The starting design is a 69-residue minibinder that lays two helices across the β-sheet of its target, small ribosomal subunit protein bS6 from Candidatus Schekmanbacteria. Nothing here is measured; every structure and outcome is a prediction.

Target sequence: MKPYEILYIVRPDIDENTIEEKILTKVNQVVEKHNGEILKTEKWGLRKLAYNIKKHEDGYYILYQIKGNPALVTELERNFKINESILRFMTISLKEKDLKKNIAVVELPKEDEI

Starting design: SQEEEERAARRALLSSMMSVFARHRRKFLEMEQRIEENGGSEEEVERLEETRLLLEDMMVPILDLAAQQ

Predicted structure:
């Protein structure tokens, strides 16, 4: 079991409570199927996008940290790809230092660093 | 007080967003370098572009939230 981090953006025109319930339910189902664990869930809320995605100017950001195997991640990503409510997502593998509880002190990224 | 708790929550959120941004950016640069050195499949190149777009989208709320602090 390895730690992963998943960030995804949900359509803004769907009720927030409905989105949260549906997304959390699906994630829980896939994680349980693969005997994984949800370590952390953060709801960043409705935020503006840098670029319109499918004519939407905003998106609802949700972050998960999970423990699982690659098959769990593959299935989650497959479910996200076919879900029309999800505008964008990304999964990365984490290192143990990324799971520290310490306060992160990070300089703001400059516009030319992307 | 509620106001103090709300300000602390916003600072914690900003810190989390910046940490997440830093981790995903680090991964993006690793993917970019690997593709430049070894060539990439169509899937790898597409993943790199999707990651770039996500990073750019994340920067907007990070900067917006930072301006509120």
């Amino acid at each position: 079991m390895k730690p992963y981090e998943i960030l995804y953006i949900v359509r803004p025109d769907i009720d927030e409570n409905t989105i949260e319930e549906k997304i959390l339910t699906k994630v829980n189902q896939v994680v349980e199927k693969h005997n994984g664990e949800i370590l952390k869930t953060e709801k960043w809320g409705l935020r503006k996008l840098a670029y319109n995605i499918k004519k939407h100017e905003d998106g609802y950001y949700i972050l998960y940290q999970i423990k699982g195997n690659p098959a769990l991640v593959t299935e989650l990503e497959r479910n996200f790809k076919i879900n029309e409510s999800i505008l964008r997502f990304m999964t990365i593998s984490l290192k143990e230092k990324d799971l520290k509880k310490n306060i992160a002190v990070v300089e703001l990224p400059k516009e030319d660093e992307i | 007080s509620q106001e103090e708790e709300e300000r602390a929550a916003r600072r914690a959120l900003l810190s989390s967003m910046m940490s997440v941004f830093a981790r995903h950016r680090r991964k993006f640069l690793e993917m970019e370098q690997r593709i430049e050195e070894n060539g990439g499949s169509e899937e790898e190149v597409e993943r790199l572009e999707e990651t770039r777009l996500l990073l750019e989208d994340m920067m907007v709320p990070i900067l917006d939230l930072a301006a509120q602090q």

Residues belong to the binder unless marked as the target's. On helix 1, Leu13, Met17 and Val20 gather around target Trp44, while Arg23 and Arg26 form salt bridges with target Glu5 and Asp98, respectively. Helix 2 sets Leu54 and Met58 on the sheet's hydrophobic face, and Asp57 beside the target's Leu49–Tyr51 loop. Each step edits the best design so far, called the parent sequence.

Problem: What does Arg23Gln + Glu50Ala do to the starting design?

Solution: Computed binding goes down, so neither edit is kept. Arg23 pairs with target Glu5 and Glu50 with target Arg88, and neutral replacements cannot form these salt bridges. The variant has no reliable pose, and the cost cannot be divided between the edits.

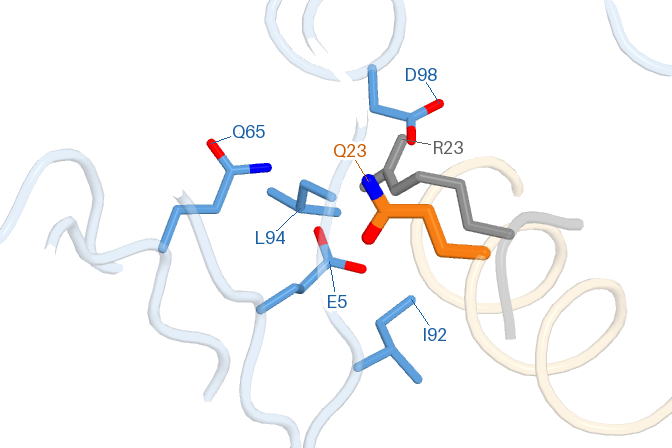
Arg23Gln overlaid on the parent pose near target Glu5 and Asp98, with the old side chain gray, the new one orange and target residues blue. Each close-up shows one of several predicted models, with close polar atoms joined by dashes; the discussion ignores those that don't recur across predictions.

Problem: How does Met58Gln + Val60Ile fare?

Solution: It comes out far behind in the prediction. In the parent sequence, Met58 rests on target Leu7 and Trp44, and Val60 on target Lys48 and Ala50. The variant cannot be placed with confidence. A polar amide on the hydrophobic face is a plausible cause, though the larger isoleucine may contribute.

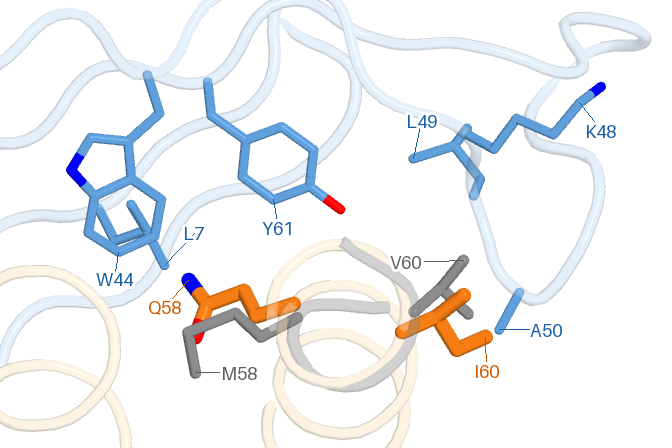
Met58Gln + Val60Ile overlaid on the parent pose, with target Leu7, Trp44, Lys48 and Ala50.

Problem: What follows from Arg23Ile + Leu53Tyr + Glu56Tyr + Asp57Met?

Solution: The result is a much poorer predicted binder, with no dependable pose. It gives up the salt bridges from Arg23 to target Glu5 and from Asp57 to target Arg88, and puts two bulky rings at positions facing target Tyr51. Lost charge pairing and crowding could both matter.

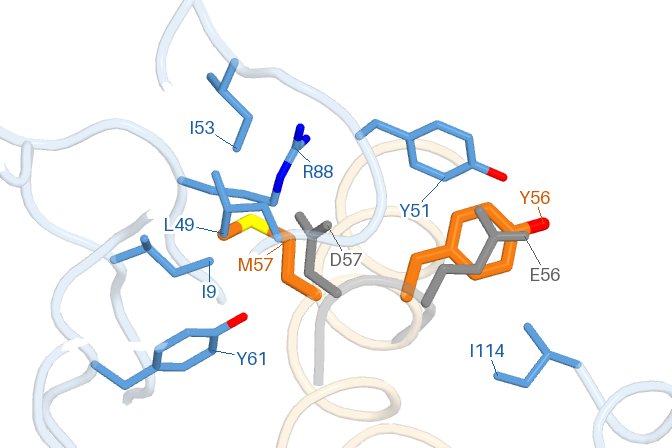
Glu56Tyr + Asp57Met superimposed on the parent pose near target Tyr51, Tyr61 and Arg88.

Problem: Where does Leu13Asp + Met18Thr + Glu30Tyr + Leu54Lys leave the design?

Solution: It underperforms badly in silico. Leu13 lies against target Trp44, and Leu54 against target Leu7, Ile9, Arg88 and Met90, whereas Met18 and Glu30 have no lasting contacts. The new pose is uncertain, but burying charges at the two leucine sites is the likeliest problem.

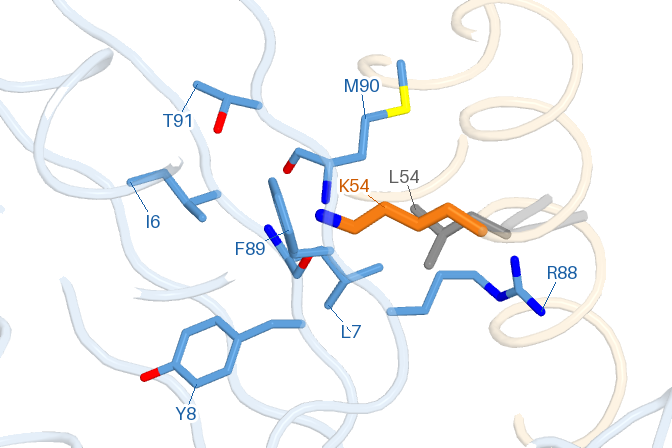
Leu54Lys overlaid on the parent pose among target Leu7, Arg88 and Met90.

Problem: What is the effect of Val20Thr?

Solution: Computed binding drops sharply. Val20 nestles among target Glu5, Trp44 and Leu63. Threonine has nearly the same shape but swaps a methyl for a hydroxyl, and no trustworthy pose remains. The hydroxyl probably has to shed water without finding a good hydrogen bond in return.

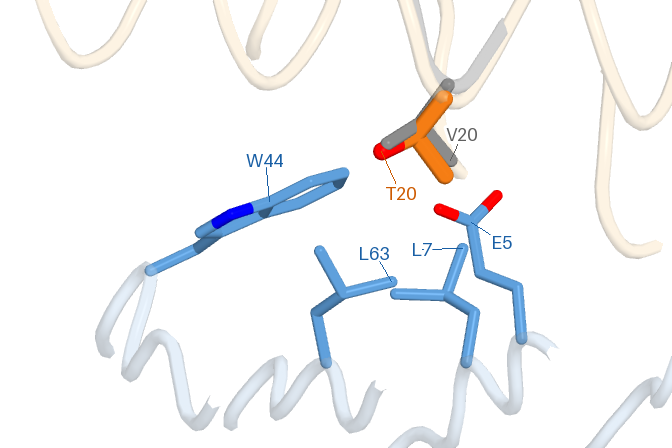
Val20Thr superimposed on the parent pose beside target Glu5, Trp44 and Leu63.

Problem: How does the design respond to Asp57Ala?

Solution: It comes out ahead in the prediction and becomes the parent sequence. Asp57 touches target Leu49, hydrogen-bonds to the backbone of target Ala50 and Tyr51, and pairs with target Arg88. Alanine keeps only the hydrogen bond from its own backbone to target Tyr61. Nearby, target Tyr51 loses Glu56 and gains a hydrogen bond to the Leu53 backbone. Perhaps burying the carboxylate costs more than its interactions repay.

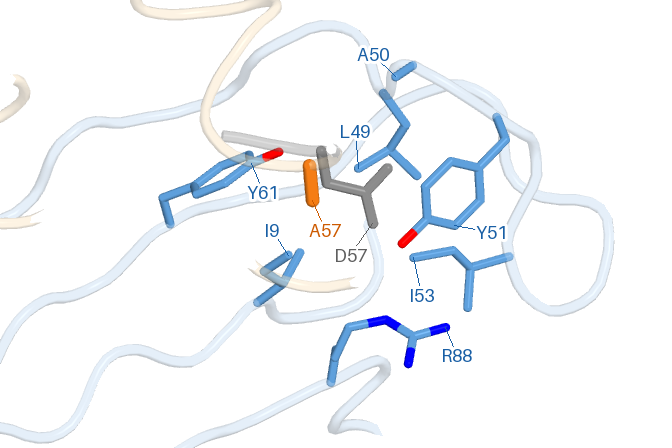
Asp57Ala beside target Leu49, Ala50, Tyr51, Tyr61 and Arg88.

Problem: What happens with Leu13Tyr + Leu53Gly + Ala57Ile + Asp64Pro?

Solution: This step is predicted to be very damaging. Tyr13 adds a hydrogen bond to the backbone of target Trp44, and Ile57 reaches target Ile9, Tyr51 and Ile53. However, the binder shifts, Gly53 only grazes target Tyr51, and Pro61 leaves target Tyr61. Glycine and proline can both destabilize a helix, which may outweigh the added contacts.

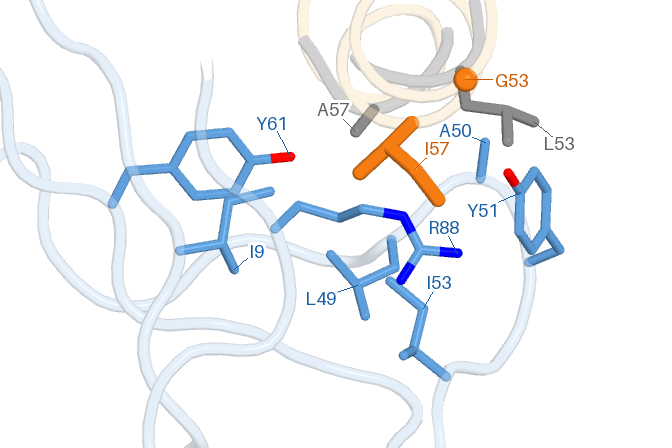
Leu53Gly + Ala57Ile with target Ile9, Tyr51, Tyr61 and Arg88.

Problem: How does Arg26Glu + Leu53Ile compare with the parent sequence?

Solution: Computed binding is about level, and the parent sequence stays. Glu26 loses the salt bridge to target Asp98 and merely brushes target Lys95. Ile53 still leans on target Arg88 but lets go of target Tyr51. The lost contacts appear dispensable, unless the edits offset each other.

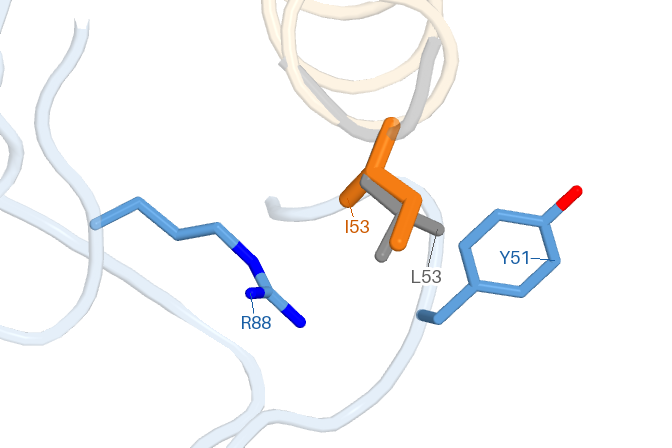
Leu53Ile next to target Tyr51 and Arg88.

Problem: What comes of Met18Lys + Leu54Met?

Solution: Computed binding goes up, and both edits carry forward. Met54 retains leucine's contacts with target Leu7, Ile9 and Met90 and adds target Arg88 and Phe89, suggesting that a longer, flexible nonpolar chain fits well here. Lys18 meets target Val106, where methionine had no steady partner. Either edit could supply the gain.

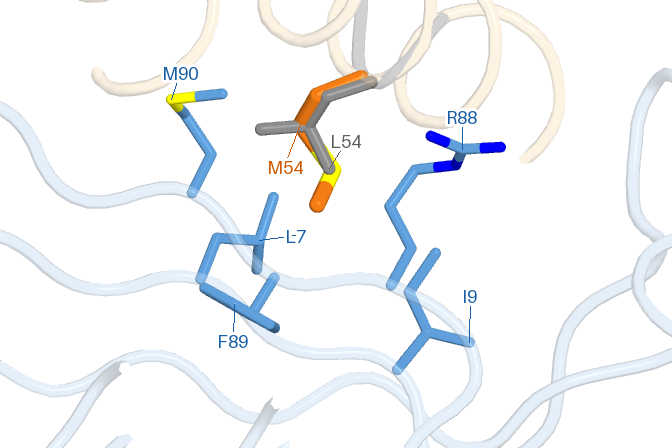
Leu54Met among target Leu7, Ile9, Arg88, Phe89 and Met90.

Problem: What does Glu44Ala + Thr51Leu + Leu53Lys + Val60Pro do?

Solution: The variant outperforms the parent sequence in silico and replaces it. Leu51 settles against target Met90, which threonine hardly reached, a sensible nonpolar match. Lys53 lies along target Arg88 despite their like charges, Pro60 keeps target Ala50 but not target Lys48, and position 44 stays out of contact. Glu56 regains target Tyr51, while Arg26 comes near the positive target Lys95. No single edit can be credited.

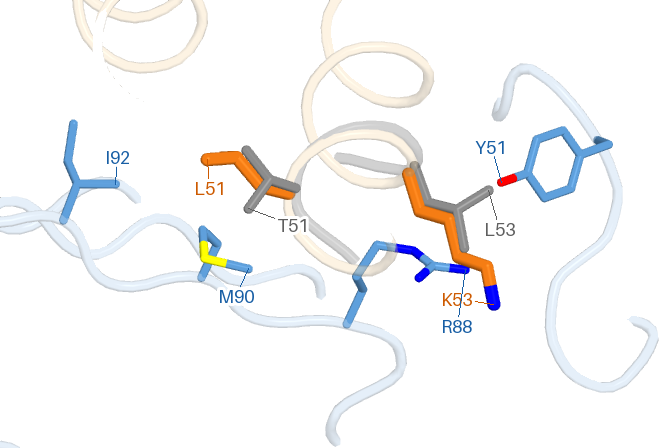
Thr51Leu + Leu53Lys with target Tyr51, Arg88 and Met90.

Problem: How does Lys18Met + Ser19Ala + Ala57Asp + Pro60Val turn out?

Solution: It falls far behind in the prediction, without a credible pose. Three edits restore starting residues, replacing Lys18 at target Leu108, Ala57 at target Tyr61 and Pro60 at target Ala50; Ser19 has no regular partner. Aspartate is a reasonable suspect, since its removal helped earlier, but this step does not isolate it.

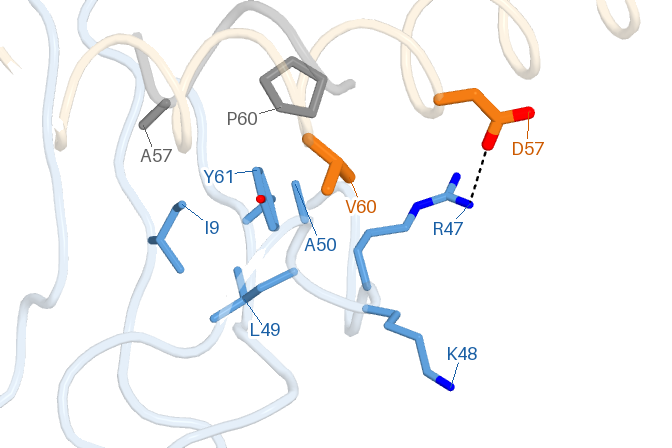
Ala57Asp + Pro60Val near target Lys48, Ala50 and Tyr61.

Problem: What results from Ser16Phe + Lys18Met?

Solution: Computed binding goes down steeply, and the binder's placement becomes uncertain. Ser16 hydrogen-bonds to target Glu42, which a phenyl ring cannot do. Replacing Lys18, which rests on target Leu108, may add to the loss.

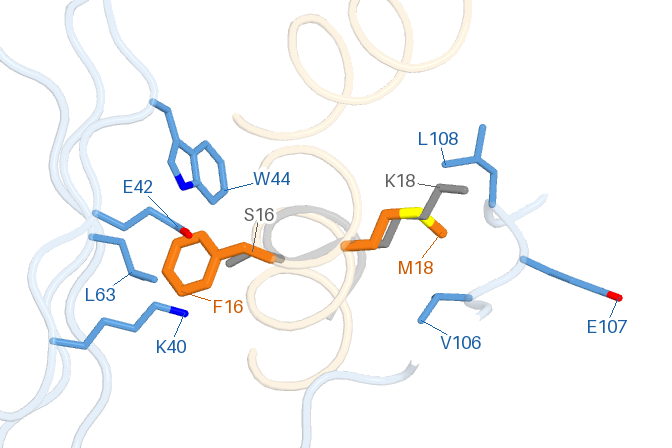
Ser16Phe + Lys18Met overlaid on the parent pose near target Glu42 and Leu108.

Problem: What about Lys18Arg?

Solution: The edit is predicted to be tolerated, with no real gain, and is not adopted. Arginine keeps the positive charge but loses lysine's contact with target Leu108, so that contact seems to contribute little.

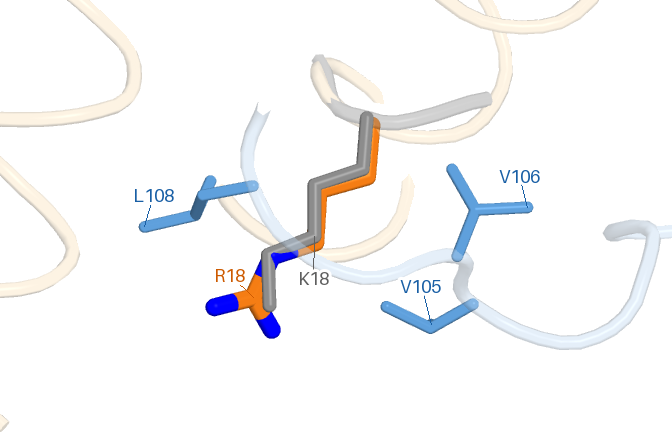
Lys18Arg with target Val105, Val106 and Leu108.

Problem: How does Ser16Phe + Lys53Leu perform?

Solution: It is a poorer predicted binder. Phe16 lies against target Lys40, Glu42 and Leu63 but lacks serine's hydrogen bond. Leu53 stays on target Arg88 and removes the like-charge pairing, yet salt bridges vanish from Glu50 to target Arg88 and from Asp64 to target Arg47. The added packing apparently fails to cover these polar losses.

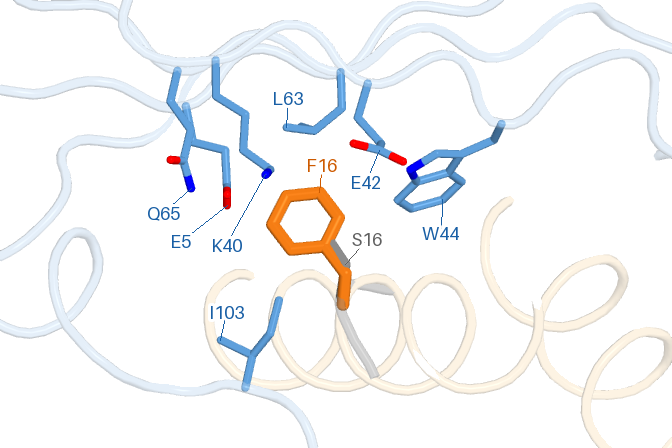
Ser16Phe beside target Lys40, Glu42 and Leu63.

Problem: Where does Lys18Glu + Ser19Asn stand?

Solution: It roughly ties in the prediction, so the parent sequence is retained. Contact with target Leu108 disappears, and neither new residue engages the target consistently. Even charge reversal is accommodated, suggesting that position 18 is peripheral.

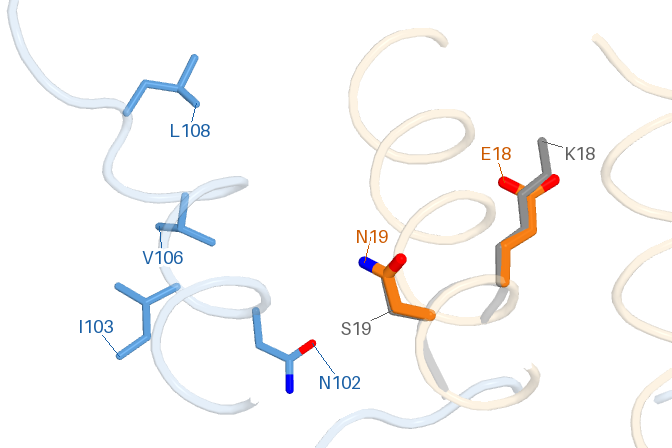
Lys18Glu + Ser19Asn with target Asn102, Val106 and Leu108.

Problem: What is the outcome of Lys53Tyr?

Solution: The variant underperforms in silico. Tyrosine still touches target Arg88, and Ser16 gains a hydrogen bond to target Lys40, but Glu56 loses its hydrogen bond to target Tyr51. The ring may disturb that neighbouring pair, outweighing any relief from charge repulsion.

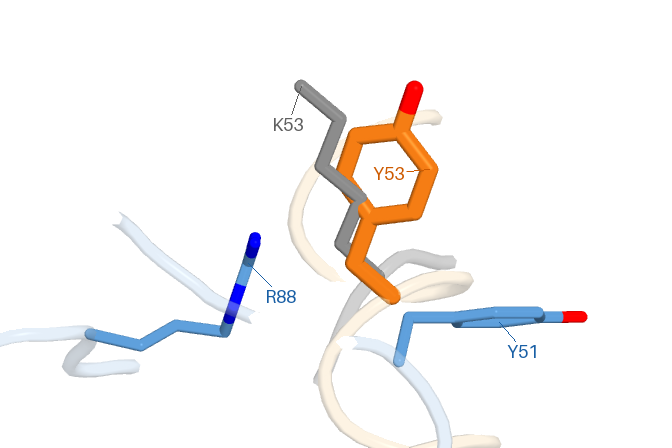
Lys53Tyr alongside target Tyr51 and Arg88.

Problem: How does Ser16Glu + Lys18Leu affect the design?

Solution: The pair is predicted to be severely damaging and leaves no reliable pose. Glutamate puts a negative charge where serine bonds to target Glu42, so repulsion is a likely cause. Leucine, replacing the lysine at target Leu108, may share the blame.

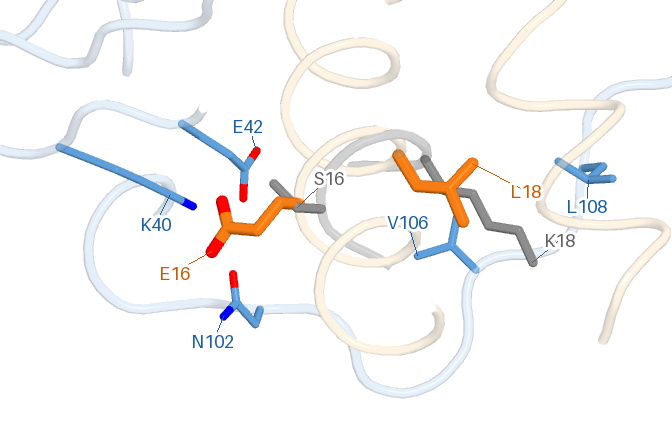
Ser16Glu + Lys18Leu superimposed on the parent pose near target Lys40, Glu42 and Leu108.

Problem: What does Arg23Gln do by itself?

Solution: It gives a far poorer predicted binder. Arg23 forms a salt bridge with target Glu5 and lies against target Asp98. Glutamine is shorter and neutral, and the variant's pose is unresolved. This lone edit suggests that the acidic patch needs arginine's charge, its reach, or both.

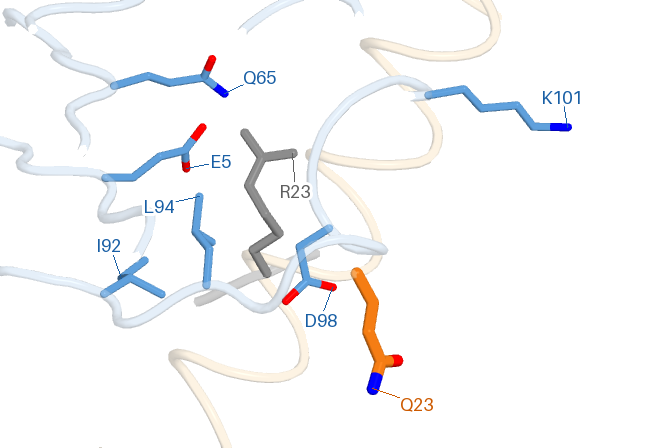
Arg23Gln with target Glu5, Ile92 and Asp98.

The best design overall carries Met18Lys + Glu44Ala + Thr51Leu + Leu53Lys + Leu54Met + Asp57Ala + Val60Pro. It is a far better predicted binder than the start, with a confidently modelled interface.

Final design: SQEEEERAARRALLSSMKSVFARHRRKFLEMEQRIEENGGSEEAVERLEELRKMLEAMMPPILDLAAQQ

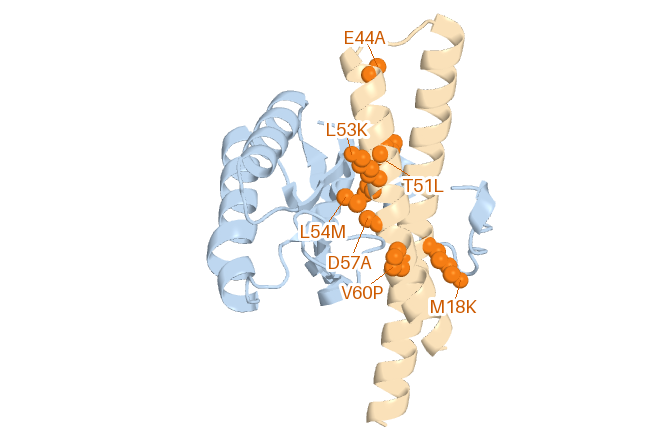
The final complex, with the target pale blue, the binder pale orange and side chains that differ from the start as orange spheres.

Against this target, the predictions favor a nonpolar centre: Val20 at target Trp44 and Leu63, and Met54 and Met58 over the patch around target Leu7. Leu51 extends this cover at target Met90. Of these positions, only 20 is tested alone, and there even threonine is very costly.

Around that centre, they favor Arg23 facing target Glu5 and, judging from paired edits, a small hydrogen-bond donor such as Ser16 at target Glu42. Beside the target's Leu49–Tyr51 loop, they prefer alanine to aspartate at 57 and lysine to tyrosine at 53. Position 18 accepts either charge.

The predictions argue against polar or charged groups in the centre, loss of Arg23, and bulky or acidic residues at 16. They also caution against judging by contacts alone, since at 57 the side chain that touches less outperforms the starting one in silico.